The target is phosphoribosylanthranilate isomerase from Bacteroidota: MLKTKVKASSITNLTDARYFAAMGVEWLGFNLNSKEADVISTENFKEIEEWVEGVQIVAEYGDESWEKIREGVEEVVPNVVQLGGNYGVDEMLELPASVGVIKEIVIDQSSQPRDLLETMEEMEGHVQAYVLNFSANQINWQNLEQGKPFSVKDLTSMADQFPILIEMDLDVPQLEKCLQLEQLEGITVKGGEEEKTGFKSFDELDDFFDALMP

Our starting binder is a nanobody: QVQLVESGGSLVQPGGSLRLSCAASGRTSLIKTMGWFRQAPGKEREFVAAINLKSGSTNYADSAKGRFTLSRDNTKNTVYLQMNSLKPDDTAVYYCAASRSRKIPVNAFLYNYWGQGTQVTVSS

The predicted pose of the binder on its target:
Amino acid sequence: MLKTKVKASSITNLTDARYFAAMGVEWLGFNLNSKEADVISTENFKEIEEWVEGVQIVAEYGDESWEKIREGVEEVVPNVVQLGGNYGVDEMLELPASVGVIKEIVIDQSSQPRDLLETMEEMEGHVQAYVLNFSANQINWQNLEQGKPFSVKDLTSMADQFPILIEMDLDVPQLEKCLQLEQLEGITVKGGEEEKTGFKSFDELDDFFDALMP
Amino acid sequence: QVQLVESGGSLVQPGGSLRLSCAASGRTSLIKTMGWFRQAPGKEREFVAAINLKSGSTNYADSAKGRFTLSRDNTKNTVYLQMNSLKPDDTAVYYCAASRSRKIPVNAFLYNYWGQGTQVTVSS
């Protein structure tokens, strides 16, 4: 069992899915965005779902329209769908009753804990967890240590109230600092090609996951 | 983070009663709702009942209403499911679940922590 829960995101193929499942991640996020060349087909998604156990299957549609997301979710009926910043409770209520939600909130330099807490409170009871995406705007652990856009203490306070996963580019020393924050529900790791993940090989991912092992 | 341990599952005759317990340990201040799901062989996991740990507010599935009672002991971080008038259709593995939401979810994929399950069998 890993030291914290891990969501593997942006997975586009079975090889990566099996790697992350073998590492004991809690969620496997699959790219179902039809606008991307490396999208997983509905058939491949269902086949992967049959071959992996002990993991929550997350459908990720990126910038697809709501109509396409809703129709896709109804077709594949994933365990969980990840929803971006434009979709809230009204959209969540249109989903099949069996489908959970992970809400992604992109963090930028104007993001304030008060506003984030308000957003999470509004969606309470409708989401399993919130992904705070720091990496989209290149906010790293050192920025939080300097209080920009807010501090590690602010993150801890929010994570004490809501189930938060952080998406952030972490090296091993930074991961170890992050793991000391027991309030966090978990972290994310990007799947896919080298430039998307920040890892050049499975060997580098192995080193990262070695730090997550007890 | 949070560990959930169920107990009390057993074999009983139709019409009998059982009391299930679920003890939470670890960082229990993180959980706001605790409850029960069940899964019969060949069926999907289904909601049974859950309770808001602070307010005591409850939600019961239709199949549980009138027969099952959920209660809590916050000093022991434990919830109890009293099951009366048991029927063969109640045969299932019962799973304790906990959510970080104050608003009781009925969807299993809105629950954050799960126990290993306890078997309840109702047969003559």
């Amino acid at each position: 069992m890993l030291k914290t829960k891990v969501k593997a995101s942006s997975i586009t193929n079975l090889t990566d899915a099996r790697y992350f499942a073998a590492m004991g991640v809690e969620w496997l996020g699959f790219n179902l965005n039809s606008k991307e060349a490396d999208v997983i087909s509905t058939e491949n998604f269902k086949e992967i779902e049959e071959w992996v156990e002990g993991v929550q299957i997350v459908a990720e549609y990126g910038d697809e329209s709501w109509e396409k997301i809703r129709e896709g979710v109804e077709e594949v009926v994933p365990n969980v769908v990840q929803l971006g910043g434009n979709y809230g409770v009204d959209e969540m209520l249109e989903l099949p009753a069996s489908v959970g939600v992970i809400k992604e909130i992109v963090i930028d330099q104007s993001s304030q804990p008060r506003d984030l807490l308000e957003t999470m409170e509004e969606m309470e009871g409708h989401v399993q967890a919130y992904v705070l995406n720091f990496s989209a705007n290149q906010i790293n652990w050192q920025n939080l240590e300097q209080g920009k856009p807010f501090s590690v203490k602010d993150l801890t306070s929010m994570a004490d109230q809501f189930p938060i996963l952080i998406e952030m580019d972490l090296d091993v020393p930074q991961l170890e600092k992050c793991l000391q924050l027991e309030q966090l529900e978990g972290i994310t790791v990007k799947g896919g090609e080298e430039e998307k993940t920040g890892f050049k090989s499975f060997d580098e991912l192995d080193d990262f996951f070695d730090a997550l092992m007890p | 983070q949070v560990q959930l341990v169920e107990s009390g599952g057993s074999l009983v005759q139709p019409g009998g009663s059982l009391r299930l317990s679920c003890a939470a340990s670890g960082r229990t201040s993180l959980i706001k709702t605790m409850g029960w799901f069940r899964q019969a062989p060949g069926k999907e996991r289904e909601f049974v009942a859950a309770i808001n740990l602070k307010s005591g507010s409850t939600n019961y599935a239709d199949s549980a209403k009138g027969r099952f009672t959920l209660s809590r002991d916050n000093t022991k971080n434990t919830v109890y499911l009293q099951m009366n008038s048991l029927k063969p259709d109640d045969t299932a593995v019962y799973y304790c679940a906990a959510s970080r939401s104050r608003k009781i979810p009925v969807n299993a994929f809105l629950y954050n922590y799960w126990g290993q399950g306890t078997q309840v069998t109702v047969s003559s």

The site consists mostly of loops, with some strand and helix residues. The nanobody's third binding loop, CDR3, lies across exposed backbone, hydrophobic side chains and the target's acidic Glu124 and Glu185, while CDR1 reaches the target's Asp160 and Glu182. Numbering runs sequentially along each chain, with no antibody scheme.

Every structure and binding outcome we discuss is a computational prediction, not a measurement. Each design is built from, and compared with, the best so far, which we call the reference.

## Design 1

We begin with F109K in CDR3. The binder's Phe109 rests against the target's Gln56, Asn79 and Val80, and its backbone hydrogen-bonds to Gln128.

Predicted binding is weaker, so we keep the starting design. Lysine retains the backbone bond and touches the target's Asn79 and Gly100, but leaves Gln56 and Val80. The binder's Asn107 also loses its hold on the target's Ser98 and Val99, so the cost may extend beyond the substituted position.

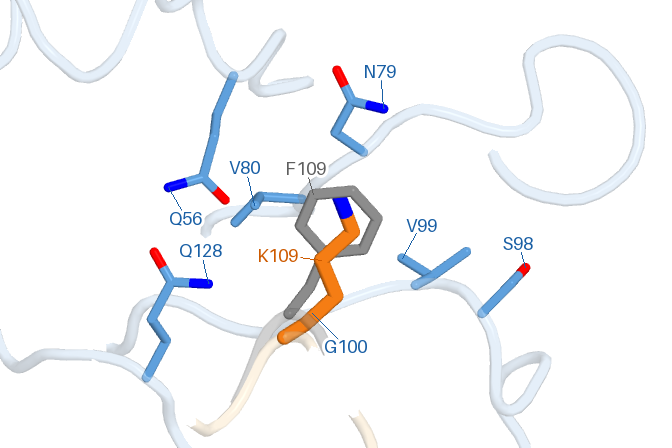
F109K near the target's Gln56, Asn79 and Val80, with the old side chain gray, the new one orange and target residues blue. Each close-up shows one of several predicted models, with close polar atoms joined by dashes; a bond that most other predictions lack is treated as absent in the text.

## Design 2

Next comes Y113N. At the end of CDR3, Tyr113 lies against the target's Glu185 and hydrogen-bonds to it.

The substitution is predicted to be deleterious and is dropped. Asparagine makes no lasting contact with the target. It can donate hydrogen bonds, but is probably too short to reach the glutamate.

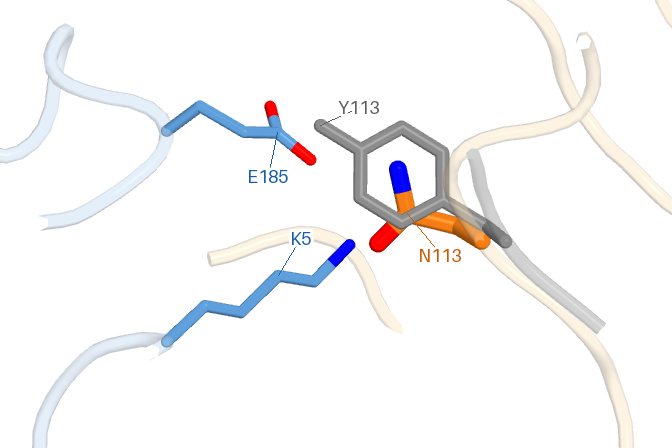
Y113N beside the target's Lys5 and Glu185.

## Design 3

Now consider N107S. Asn107 in CDR3 hydrogen-bonds to the target's backbone at Ala97 and Val99 and leans on Ser98.

This is expected to reduce affinity, and the reference stands. Serine only grazes the target's Ala97. The binder's Ser101 and Phe109 also lose contacts with the target's Gly125 and Gln56, respectively, so we cannot pin the result on asparagine's missing bonds alone.

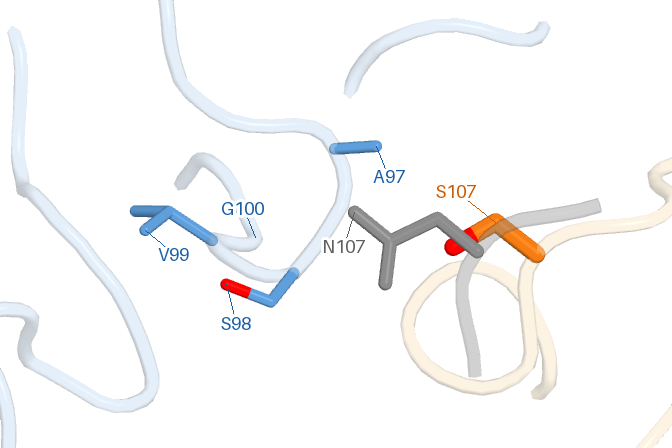
N107S alongside target residues Ala97 to Gly100.

## Design 4

With F109R, we again replace the ring that sits against the target's Gln56, Asn79 and Val80.

Predicted binding is stronger, and this becomes the reference. Arginine touches the target's Asn79 and Gly100 and keeps the backbone bond to Gln128. Lysine does the same, so these contacts do not explain why the two positive residues fare differently.

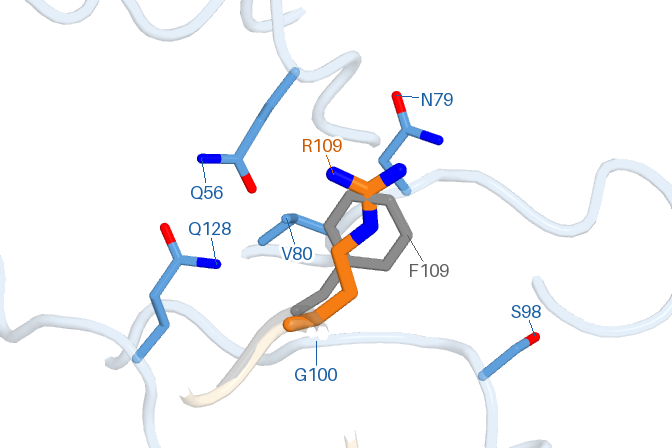
F109R among the target's Asn79, Gly100 and Gln128.

## Design 5

Here we combine K54S, A108P and R109F. Neither Lys54 in CDR2 nor Ala108 in CDR3 has a steady partner on the target, while Arg109 meets the target's Asn79, Gly100 and Gln128.

The combination is predicted to be beneficial, and all three substitutions carry forward. The restored phenylalanine regains the target's Gln56 and Val80, and the binder's Asn107 and Tyr113 settle against the target's Ser98 and Glu185. Ser54 and Pro108 make no steady contacts. Proline might stiffen CDR3 in a useful shape, but its effect is not isolated.

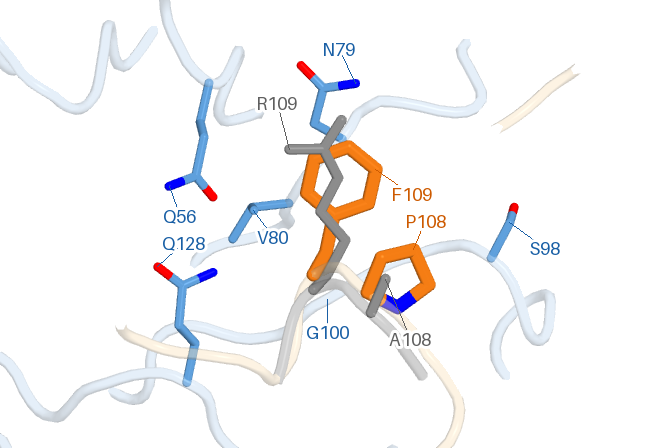
R109F and A108P near the target's Gln56, Val80 and Ser98.

## Design 6

S101V and L110V both fall in CDR3. Ser101 hydrogen-bonds to the backbone of the target's Gly125, and Leu110 lies against the target's His126 and Val127.

By the model, this design is much less likely to bind, and we discard it. Val101 touches the target's Glu124, while Val110 meets its Gly125 and His126. Valine lacks serine's hydroxyl and leucine's reach, and either loss could matter.

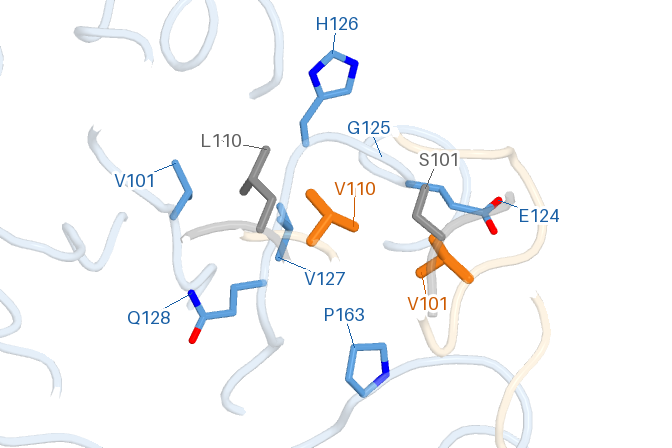
L110V and S101V beside target residues Glu124 to Gln128.

## Design 7

Now take L30I, S101M and N107Y. Leu30 in CDR1 touches the target's Asp160, while the binder's Ser101 and Asn107 bond to target backbone at Gly125, Ala97 and Val99.

Predicted binding is far weaker, so the reference stays. No reliable bound arrangement emerges, leaving no new contacts to read. Methionine and tyrosine may crowd the target's loops, though we cannot separate the substitutions.

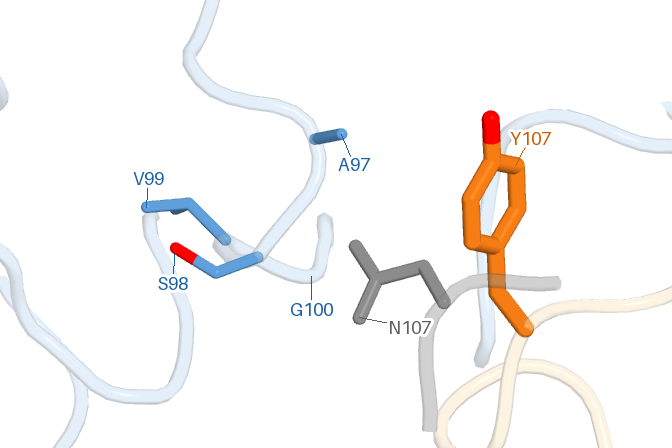
N107Y with the target's Ala97, Ser98 and Val99.

## Design 8

Our next pair is S55D and K103A. Ser55 in CDR2 has no steady target contact, and Lys103 in CDR3 just brushes the target's Glu124 and Gly125.

The pair is predicted to be neutral and is not adopted. Ala103 still skims the target's Gly125, although the binder's Arg102 loses its packing against the target's Glu124. Both substituted positions seem peripheral.

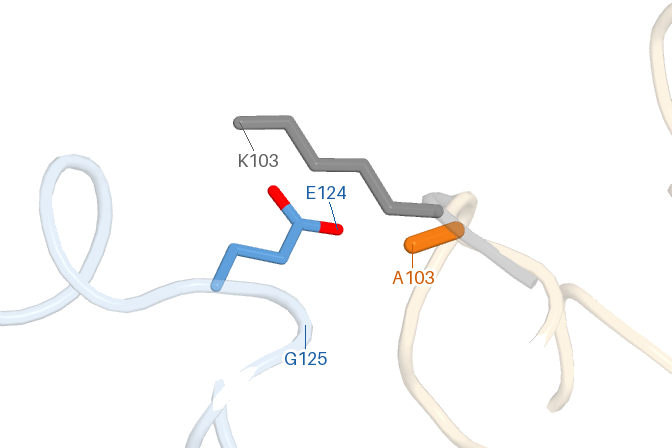
K103A next to the target's Glu124 and Gly125.

## Design 9

This design joins N107V, L110E and Y113N. The original CDR3 residues engage the target at Ala97 to Val99, at His126 and Val127, and at Glu185, respectively.

The set is expected to reduce affinity sharply, and none of it is kept. The model cannot place the binder with confidence. Y113N is already unfavorable alone, and putting a charge in leucine's place may add to the cost.

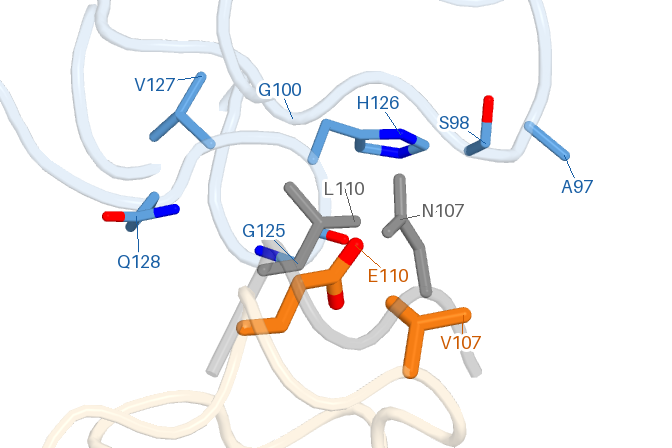
L110E and N107V near the target's Ala97, His126 and Val127.

## Design 10

We move to S29D in CDR1 and S55D in CDR2. Neither serine makes sustained contact with the target.

Together they are expected to enhance affinity, and both enter the reference. Asp55 has no steady partner, and Asp29 sits near the target's Asp160, where like charges would ordinarily repel. The binder's Gln1 replaces its Arg27 in packing against the target's Glu182, and Leu30 of CDR1 gains the target's Gln183. A small repositioning may help, but the contacts offer no clear explanation.

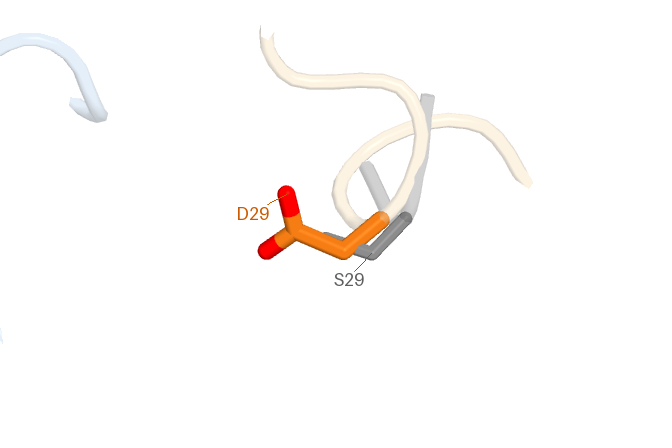
S29D, with no target residue near enough to be drawn.

## Design 11

R27K exchanges one positive side chain for another in CDR1. In the reference, Arg27 forms a salt bridge with the target's Asp160.

Predicted binding is about the same, so arginine remains. Lysine lies against the target's Glu182 instead, and the binder's Asp29 is no longer close to the target's Asp160. Losing an attraction and a repulsion together may roughly balance out.

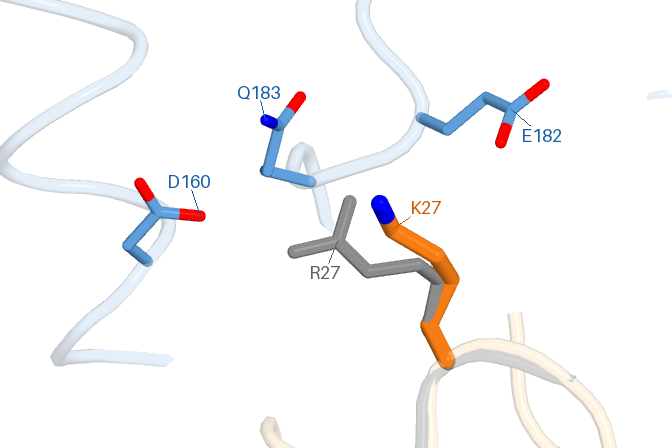
R27K among the target's Asp160, Glu182 and Gln183.

## Design 12

Now we see L110E by itself. The reference's Leu110 rests on the target's Val127.

This is predicted to be strongly deleterious, and we retain leucine. Glutamate touches the target's His126 instead, and the binder's Tyr113 stops packing against the target's Glu185. The likely problem is trading a hydrophobic contact for a carboxylate that is partly shielded from water and has no salt bridge to compensate.

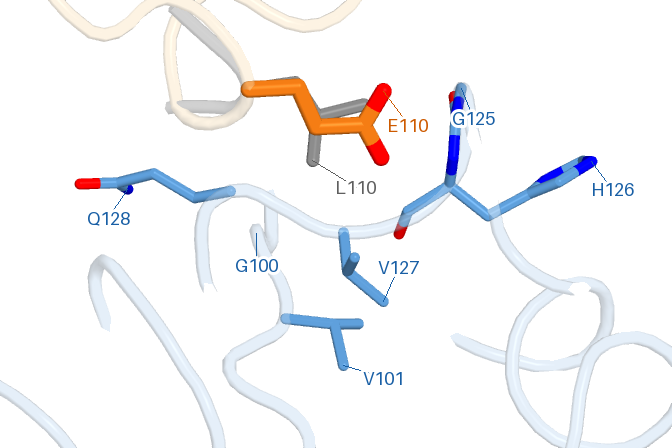
L110E beside the target's His126 and Val127.

## Design 13

Next are L30Y, S101D and Y113N. On the target, the binder's Leu30 touches Asp160 and Gln183, its Ser101 bonds to Gly125, and its Tyr113 meets Lys5 and Glu185.

The model makes this design far less likely to bind, and we set it aside. Its placement is too uncertain to interpret. Beyond the loss of Tyr113, aspartate cannot donate a hydrogen bond as serine does, which may contribute.

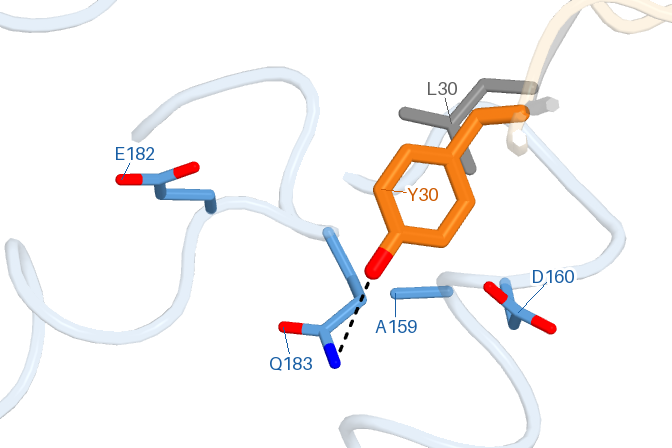
L30Y near the target's Asp160 and Gln183.

## Design 14

Consider R100G with N112S, both in CDR3. Arg100 hydrogen-bonds to target backbone at Ala159, Asp160, Phe162 and Gln183, lies along Phe162 and Pro163, and forms a salt bridge with Glu185. The binder's Asn112 bonds to the target's Lys5 and Gln128.

Expected affinity falls steeply, and the reference holds. There is no trustworthy model of this complex. Glycine removes arginine's entire side chain and may loosen the loop, a plausible cause, although N112S could share the blame.

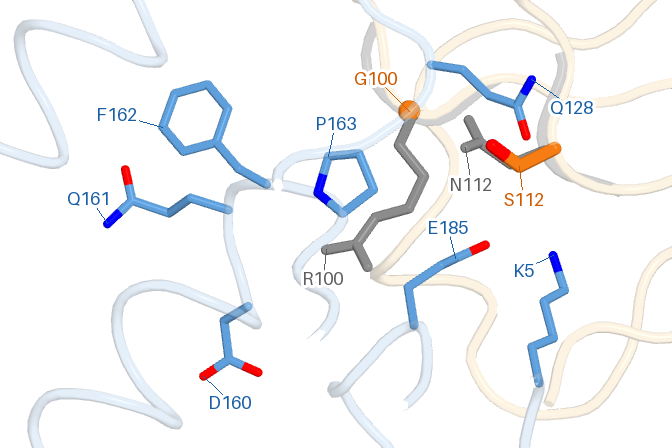
R100G and N112S laid onto the earlier design's pose, near the target's Lys5, Gln128, Phe162 and Glu185.

## Design 15

Here the substitutions are L30I, R100A and F109I. On the target, the binder's Leu30 meets Asp160 and Gln183, its Arg100 holds the network just described, and its Phe109 covers Gln56, Asn79 and Val80.

Predicted binding is much weaker, so nothing carries forward. Ile30 shifts to the target's Gln161 and Phe162, alanine reaches only Pro163, and the isoleucine at 109 only Gly100. Losing arginine's polar network probably hurts, but again it is not tested alone.

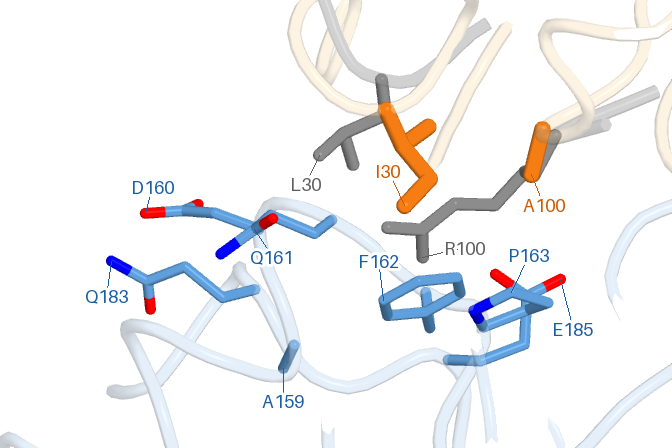
R100A and L30I by the target's Asp160, Phe162, Pro163 and Glu185.

## Design 16

N107G removes a CDR3 side chain that now bonds to the target's backbone at Ala97, Ser98 and Val99.

The substitution is predicted to be neutral, and asparagine stays. Glycine scarcely reaches the target's Ala97, while the binder's Arg27 gains a salt bridge to the target's Glu182 and Lys103 of CDR3 meets the target's Glu124. These gains may compensate. The local contacts do not explain why glycine is tolerated when serine, in an earlier reference, is not.

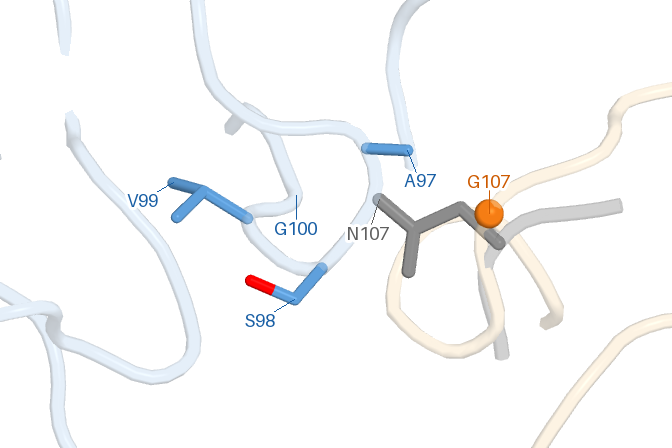
N107G alongside target residues Ala97 to Gly100.

## What the predictions favor

The best overall is Design 10, which carries S29D, K54S, S55D and A108P. Its interface is modelled with confidence, and its predicted binding is far stronger than the starting design's.

Here is its sequence: QVQLVESGGSLVQPGGSLRLSCAASGRTDLIKTMGWFRQAPGKEREFVAAINLSDGSTNYADSAKGRFTLSRDNTKNTVYLQMNSLKPDDTAVYYCAASRSRKIPVNPFLYNYWGQGTQVTVSS

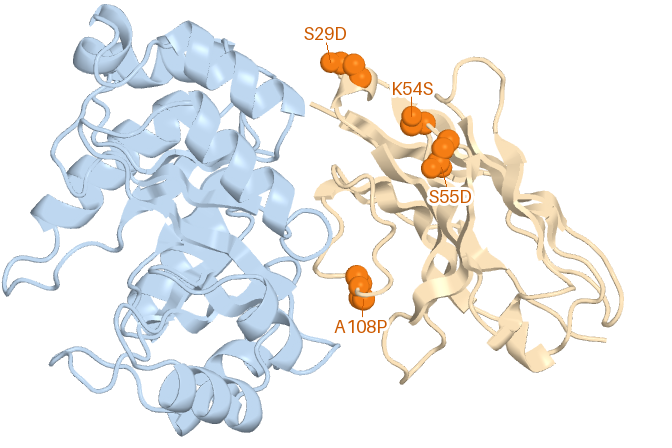
The whole final complex, with the target pale blue, the binder pale orange and side chains that differ from the start as orange spheres.

Notice that the retained substitutions lie outside the main contacts and arrive in groups, so none earns individual credit. CDR3 carries the interface, supported by CDR1. The clearest predicted preferences are for a hydrophobic leucine at binder position 110, against the target's Val127, and a long hydrogen-bonding tyrosine at 113, reaching the target's Glu185. Combined substitutions suggest, less directly, keeping the binder's Arg100 for its salt bridge and backbone network, and its small polar Ser101 and Asn112 for their bonds to target backbone.

Binder position 109 accepts phenylalanine or arginine, while lysine is disfavored. Position 107 accepts asparagine or, in the final setting, glycine, and position 27 takes arginine or lysine. The predictions argue against glutamate at 110, asparagine at 113 and serine at 107, and against replacing several of CDR3's contact residues at once.